# Editing a nanobody against a STAS domain

A glutamate on a helix, with a leucine beside it and a β-strand nearby, was the landmark of this binding site. The target was a STAS domain-containing protein from Hamadaea, possibly one domain of it, and the binder was a 126-residue nanobody.

Target sequence: MLTVEISGDAAVTRVALAGELDLDSKALLAQAVLEAPAKVVELDLAALTYCDSAGIGALVTAQREARDDGRALYLVNVGGMVQTILQVSGVLTELTRRA

Starting nanobody: QVQLVESGGGLVQPGGSLRLSCAASGSTFSESSNGWYRQAPGKQRELVAHISRKGIPRYADSVKGRFTISRDNAKNTVYLQMNSLKPEDTAVYYCNERTLRSSGGVIRFSQDYDSWGQGTQVTVSS

Predicted structure:
């Protein structure tokens, strides 16, 4: 189960993810990025409790697609098990790189 | 209370085409996004295509170039045009509607806001 909240201002959109990012929920992440209006998108993972291989792929794809569209997208507030999984998978540094 | 009714499924030979329709009632259609999912026997339900409330489509890699999602806001209907069908496209196809809630400049949505149709069978066989 994933819940998404989109907020922010004209400069930065904040996309807060709460719950589980997996094969069933990754479409919500893709939709959130489409709804985000700003050139900078921060994905806030403070409330993300689960992320598997499908979720990792969705995060990587979201960042790549944003970059291809002239936008910056990066993770903030990564911690706990999700941080460990992203680190072991070798993607944490790139996903948290700001611009 | 949102109700979704799929139609247009059936049996078709490989290479053939079908057009699925999903009629929505009880919905604020302009404030929602829509999707088509499919589930083959013994497999998990997977996203096939999604269309945002602004009309921006996204597709699973397995169907890009062959399937087209569209919506008609005047008829509260979502369509899936399926061309060049393959046996691996055989599944029950479900339409989905996801309501986005907006308050105080915050847009919120969740899997809990999803409404689902009963499904329509698509069978691709020679």
């Amino acid at each position: 189960m994933l819940t998404v909240e989109i907020s922010g201002d004209a400069a930065v959109t904040r996309v807060a993810l709460a719950g589980e990012l997996d094969l069933d929920s990754k479409a919500l992440l893709a939709q959130a990025v489409l709804e985000a209006p700003a050139k900078v998108v921060e994905l806030d993972l403070a409330a993300l409790t689960y992320c598997d291989s499908a979720g990792i792929g969705a995060l990587v794809t979201a960042q790549r697609e944003a970059r291809d569209d002239g936008r910056a997208l990066y993770l903030v507030n990564v911690g706990g098990m999700v941080q460990t999984i992203l680190q072991v998978s070798g993607v944490l540094t790139e996903l948290t790189r700001r611009a | 209370q949102v109700q979704l009714v799929e139609s247009g499924g059936g049996l078709v030979q490989p290479g053939g085409s079908l057009r699925l329709s999903c009629a929505a009632s009880g919905s604020t259609f302009s404030e929602s996004s829509n999707g088509w999912y499919r589930q083959a026997p013994g497999k998990q339900r997977e996203l096939v295509a999604h269309i945002s409330r602004k009309g921006i489509p996204r597709y699973a890699d397995s169907v890009k170039g062959r399937f087209t999602i569209s919506r008609d806001n005047a008829k509260n209907t979502v369509y899936l045009q399926m061309n060049s069908l393959k046996p691996e496209d055989t599944a029950v196809y479900y339409c989905n509607e996801r309501t986005l809630r907006s308050s105080g400049g915050v847009i919120r949505f969740s899997q809990d806001y999803d409404s689902w149709g009963q499904g329509t069978q698509v069978t691709v066989s020679s």

Numbering runs sequentially along each chain and follows no antibody scheme. Every structure and binding outcome here was computed, and none was measured.

At the start, the binder's CDR3 paired backbone to backbone with the target's strand at V4 and I6, while R53 in its CDR2 met that glutamate, E35. Each round edited the template, meaning the best design so far, and was compared with it.

## Round 1: S to A at position 52

The binder's S52, in CDR2, only grazed the target's E35. With alanine there, the design ranked about the same, and the template stayed. A52 brushed the target's L34 and E35, so the hydroxyl seemed to contribute little in this setting.

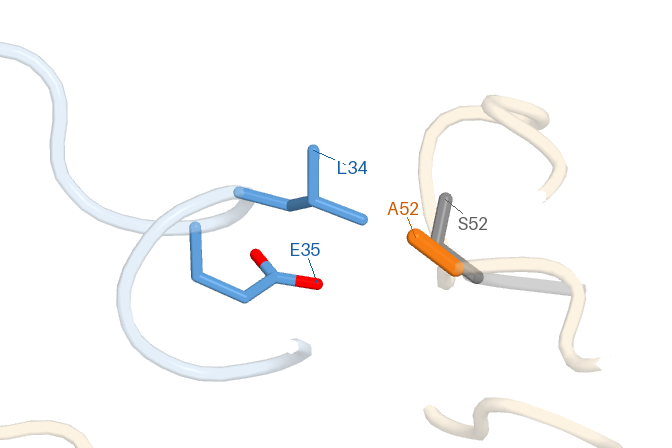
S to A at position 52 beside the target's L34 and E35, with the old side chain gray, the new one orange and target residues blue. In every panel, a dashed line is a polar contact in that particular model; a bond that most other predictions lack is treated as absent in the text.

## Round 2: R to Y at position 53, T to Q at position 99

The binder's R53 formed a salt bridge with the target's E35, while T99, in CDR3, had no steady contact. The pair ranked higher and became the template.

Y53 lay against E35 and made a backbone hydrogen bond to it, while Q99 found no lasting partner. The binder's S33 and H50 also gained hydrogen bonds to E35, and its framework L47 reached the target's L34, although a few other contacts lapsed. Surrounding the glutamate may have been worth more than the old salt bridge, but neither edit was tested alone.

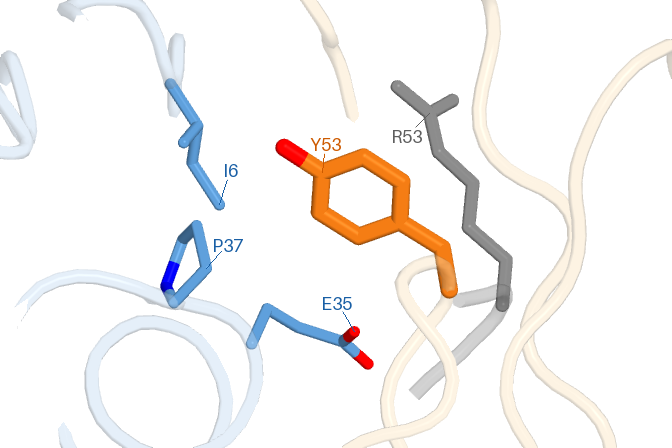
R to Y at position 53 near the target's I6, E35 and P37, with the old binder laid onto the new pose.

## Round 3: V to I at position 106

In CDR3, V106 rested against the target's E5. Isoleucine left predicted binding essentially unchanged and was not kept. It made the same contact, and its extra carbon apparently added little.

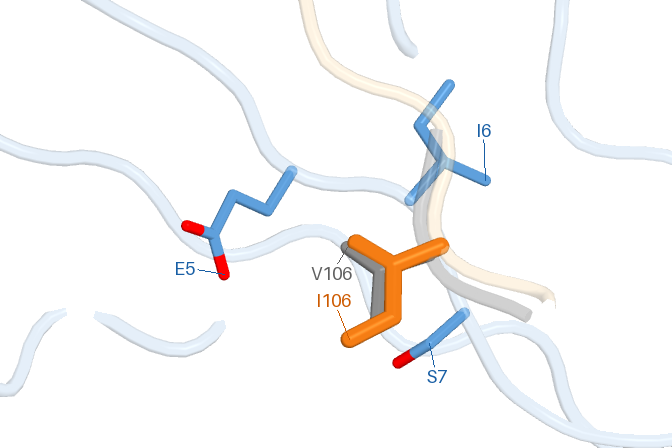
V to I at position 106 beside the target's E5, I6 and S7.

## Round 4: S to K at position 52, Y to F at position 53

Both binder residues lay against the target's E35, and Y53 also bonded to it through the backbone. The variant was far less likely to bind, by the model, and was dropped. It could not be placed reliably on the target. Lysine might have been too long despite its complementary charge, or the tyrosine hydroxyl might have mattered.

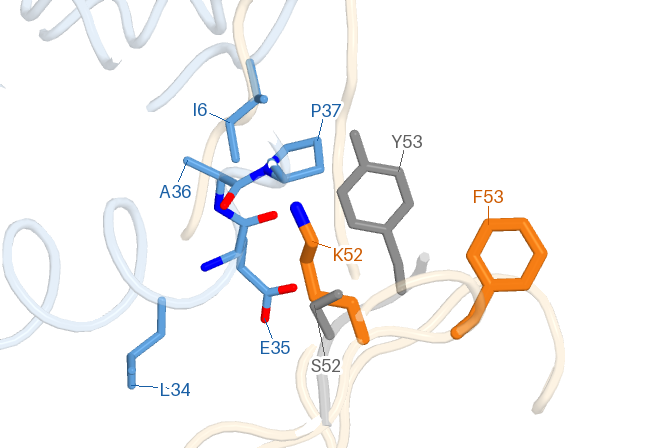
S to K at position 52 and Y to F at position 53, laid onto the earlier pose near the target's L34, E35 and P37.

## Round 5: S to E at position 52

This edit replaced only the binder's S52, which sat against the target's E35. It ranked far lower and was discarded. No trustworthy complex emerged. Repulsion between the glutamates was plausible, and the earlier lysine variant hinted that space was also tight.

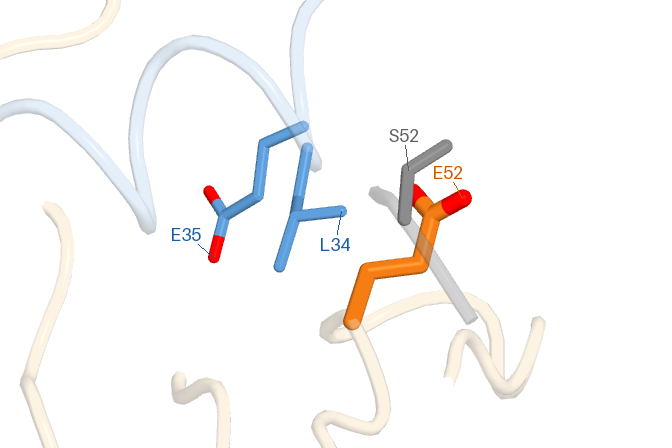
S to E at position 52 beside the target's L34 and E35.

## Round 6: S to G at position 33, I to L at position 107

In CDR1, S33 hydrogen-bonded to the target's E35, and in CDR3, I107 paired with the backbone of the target's I6. The ranking hardly moved, so the template stood. L107 kept the pairing, which needs no particular side chain. G33 only skimmed E35, and the binder's R98 lost its salt bridge to that residue, at surprisingly little predicted cost.

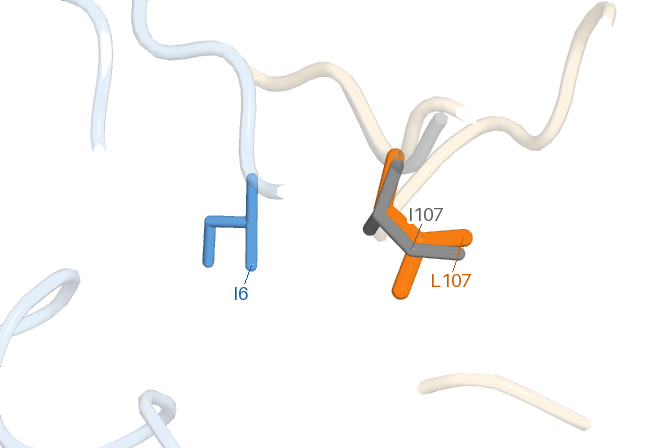
I to L at position 107 beside the target's I6.

## Round 7: R to P at position 58, F to W at position 109

The binder's R58 touched the target's L34, bonded to the A36 backbone and formed a salt bridge with D69, though close to the like-charged R71. Its F109 paired with the target's V4 backbone and nestled among V4, I6, L28, A32 and E35.

These edits were predicted to weaken binding greatly and were set aside. The model found no convincing arrangement. Proline could not supply arginine's polar contacts, and tryptophan may have overfilled the groove between strand and helix. Either could have been responsible.

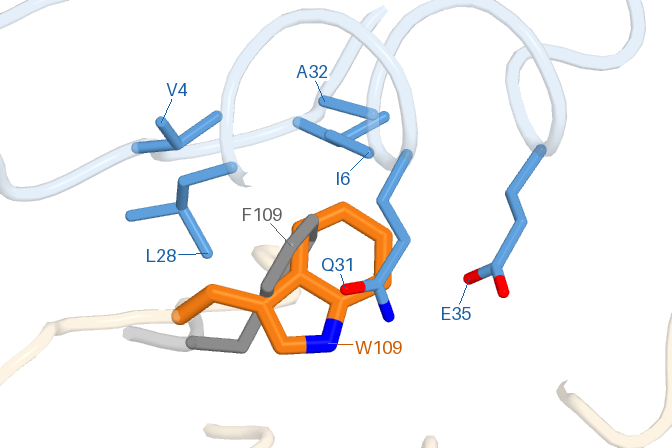
F to W at position 109 among the target's V4, I6, L28, Q31, A32 and E35.

## Round 8: G to A at position 105

G105, in CDR3, made only glancing contact with the target's I6 and S7. Alanine was expected to hurt and was not adopted. Its own contacts were just as faint, but the binder's L47, S52 and K54 lost their hold on the target's L34, E35 and P37, while other contacts formed. Perhaps the loop needed a backbone shape that glycine adopts more easily.

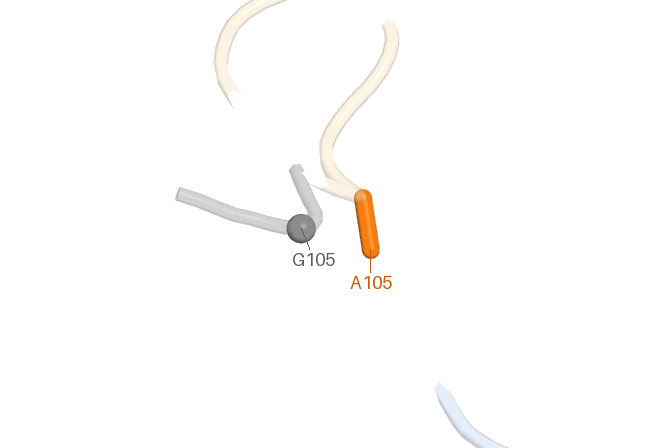
G to A at position 105, with no target residue close enough to be drawn.

## Round 9: I to L at position 107

The binder's I107, paired with the target's I6, was now edited alone. The design ranked level with the template, which was retained. The backbone bond survived, suggesting that side-chain branching mattered little here.

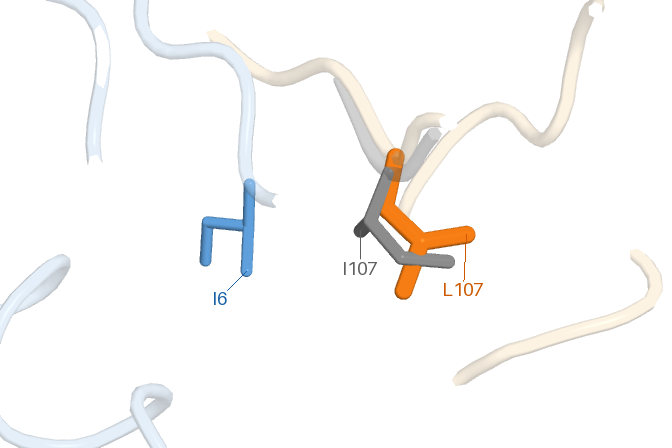
I to L at position 107 next to the target's I6.

## Round 10: L to S at position 100

L100, in CDR3, scarcely reached the target's E35. Serine made the design much less likely to bind, by the model, and was rejected. No dependable pose remained. So faint a contact did not explain the loss, though leucine may have supported the loop's shape.

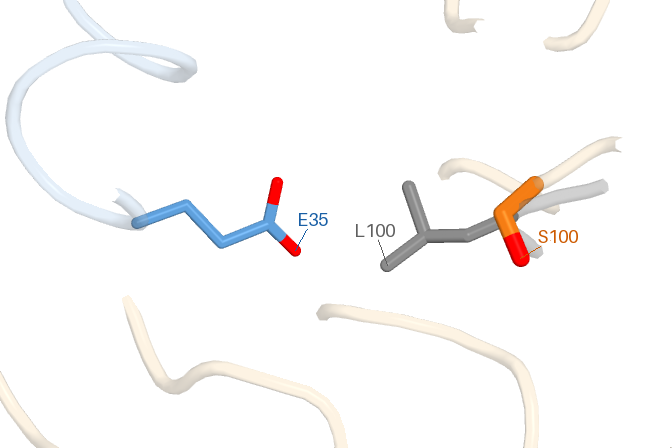
L to S at position 100 near the target's E35.

## Round 11: Y to T at position 53, F to Y at position 109

The binder's Y53 leaned on the target's E35, and F109 filled the largely hydrophobic groove. This combination ranked lower and was not carried forward.

T53 hydrogen-bonded to E35, but the binder's H50 lost its own bond there. Y109 kept the backbone pairing with the target's V4, while its side chain left V4 and met Q31. A hydroxyl may have suited the groove poorly, or the ring at 53 may have been missed.

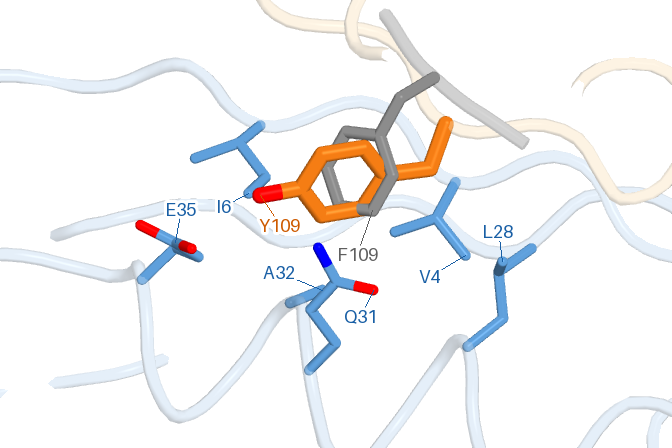
F to Y at position 109 among the target's V4, I6, L28, Q31, A32 and E35.

## Round 12: S to N at position 110

S110, in CDR3, lightly touched the target's L2, T3 and L28. Asparagine was predicted to strengthen binding, and this design became the template. N110 brushed the same residues and also M1. The longer side chain may have fitted the target's N-terminus better, although such light contacts gave no firm explanation.

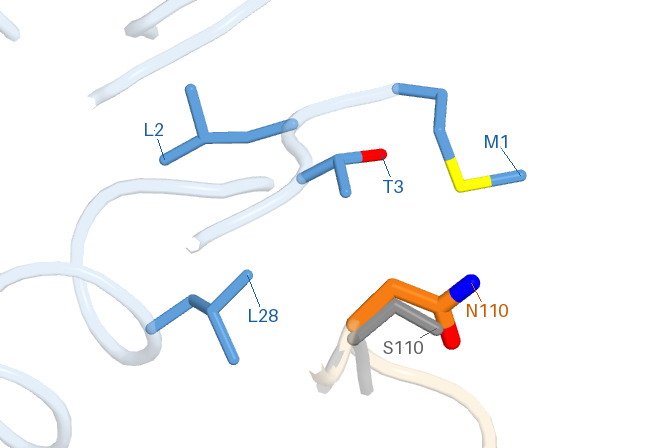
S to N at position 110 near the target's M1, L2, T3 and L28.

## Round 13: K to F at position 54, Q to Y at position 111

The binder's K54 rested on the target's P37. Its Q111 bonded to the target's D24 backbone and touched S25 and L28. Together the edits ranked much lower, leaving the template in place.

F54 still met P37, and Y111 lay along S25, A27 and L28 without the hydrogen bond. The binder's Y53 also stopped lying against the target's E35. The new rings may have shifted the interface, but their effects could not be separated.

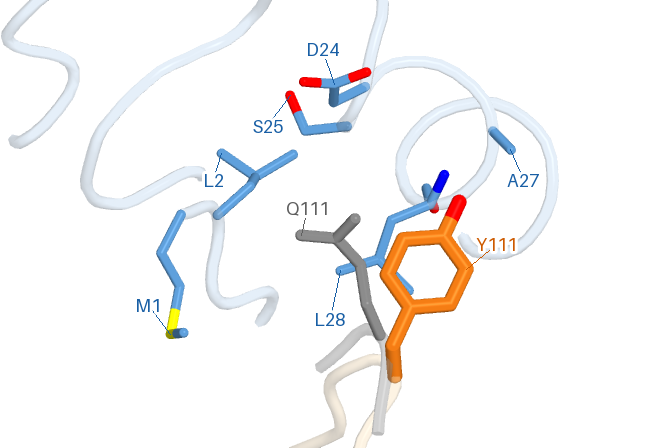
Q to Y at position 111 near the target's D24, S25, A27 and L28.

## Round 14: H to Y at position 50

H50, in CDR2, touched the target's L34 and hydrogen-bonded to E35. Tyrosine was expected to hurt binding and was left out. Y50 kept those contacts and added a bond to the target's Q31. However, the binder's Y53, I56 and R58 lost interactions with the target's E35, P37 and A36, respectively, suggesting that the larger ring displaced its neighbors.

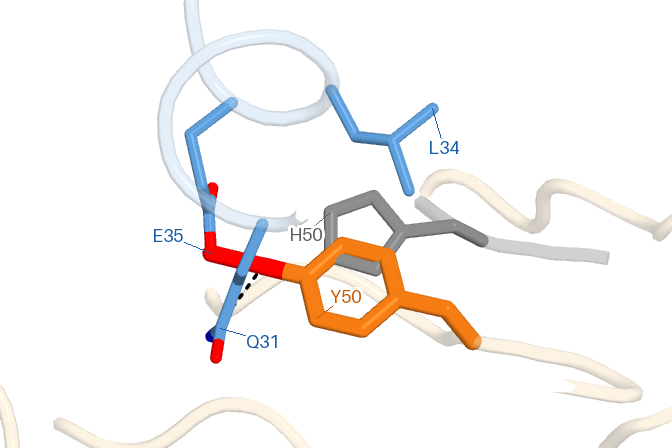
H to Y at position 50 beside the target's Q31, L34 and E35.

## Round 15: I to L at position 107

The binder's I107, still paired with the target's I6, was edited again, now with N110 present. The design ranked higher and became the template. L107 kept the pairing, while the binder's R58 moved its hydrogen bond from the target's A36 backbone to that of L34. Since this edit had been neutral before, the gain may have depended on N110 or reflected variation between predictions.

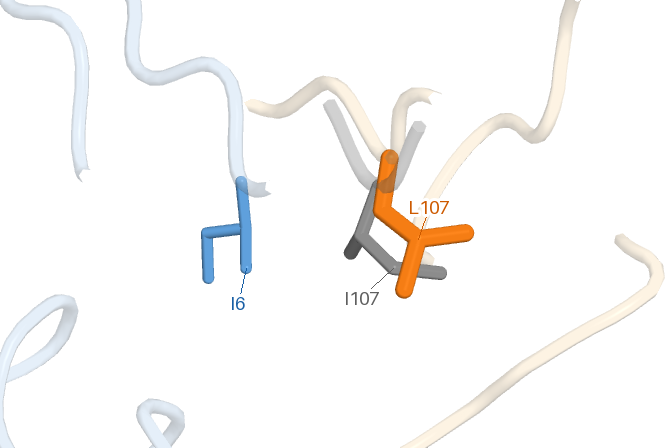
I to L at position 107 alongside the target's I6.

## Round 16: S to A at position 52

The binder's S52 now sat against the target's E35, more closely than in round 1. Alanine was predicted to weaken binding, so serine stayed. A52 still touched E35, and the binder's R58 regained its bond to the target's A36 backbone. The hydroxyl may have mattered more in this closer fit, although no hydrogen bond from it was seen.

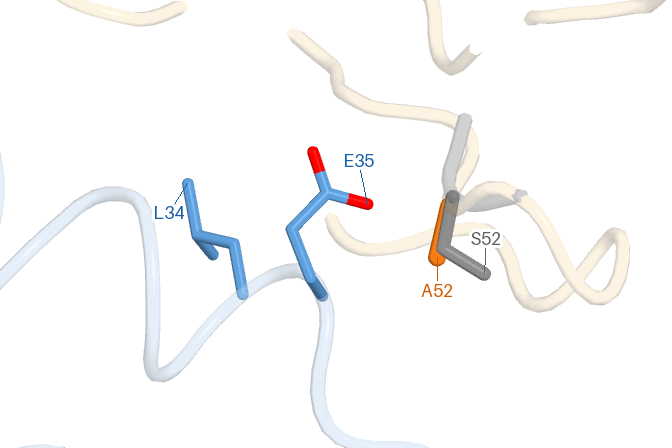
S to A at position 52 next to the target's L34 and E35.

## The final design

The best design came from round 15 and carried R to Y at position 53, T to Q at position 99, I to L at position 107 and S to N at position 110. It ranked far higher than the start, with a moderately confident predicted interface.

Final nanobody: QVQLVESGGGLVQPGGSLRLSCAASGSTFSESSNGWYRQAPGKQRELVAHISYKGIPRYADSVKGRFTISRDNAKNTVYLQMNSLKPEDTAVYYCNERQLRSSGGVLRFNQDYDSWGQGTQVTVSS

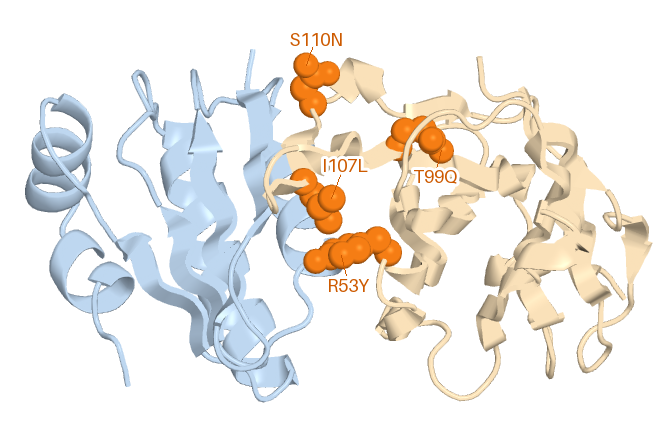
The final complex, with the target pale blue, the binder pale orange and side chains that differ from the start as orange spheres.

## What this target wants

The predictions favored surrounding the target's E35 with the binder's S33, H50, S52, Y53 and R98, which together offered hydrogen bonds, a ring and a positive charge. The binder's L47 and R58 covered the target's L34, with R58 also reaching D69.

Along the target's strand, they favored backbone pairing from binder positions 107 and 109, with leucine or isoleucine at 107 and phenylalanine in the groove at 109. The binder's R108 complemented the target's E5, and asparagine was preferred to serine at 110.

They argued against long, charged side chains at binder position 52, tyrosine at 50, serine at 100 and alanine at 105. Larger rings at 109, proline at 58 and aromatics at 54 and 111 also fared poorly, though only in paired edits.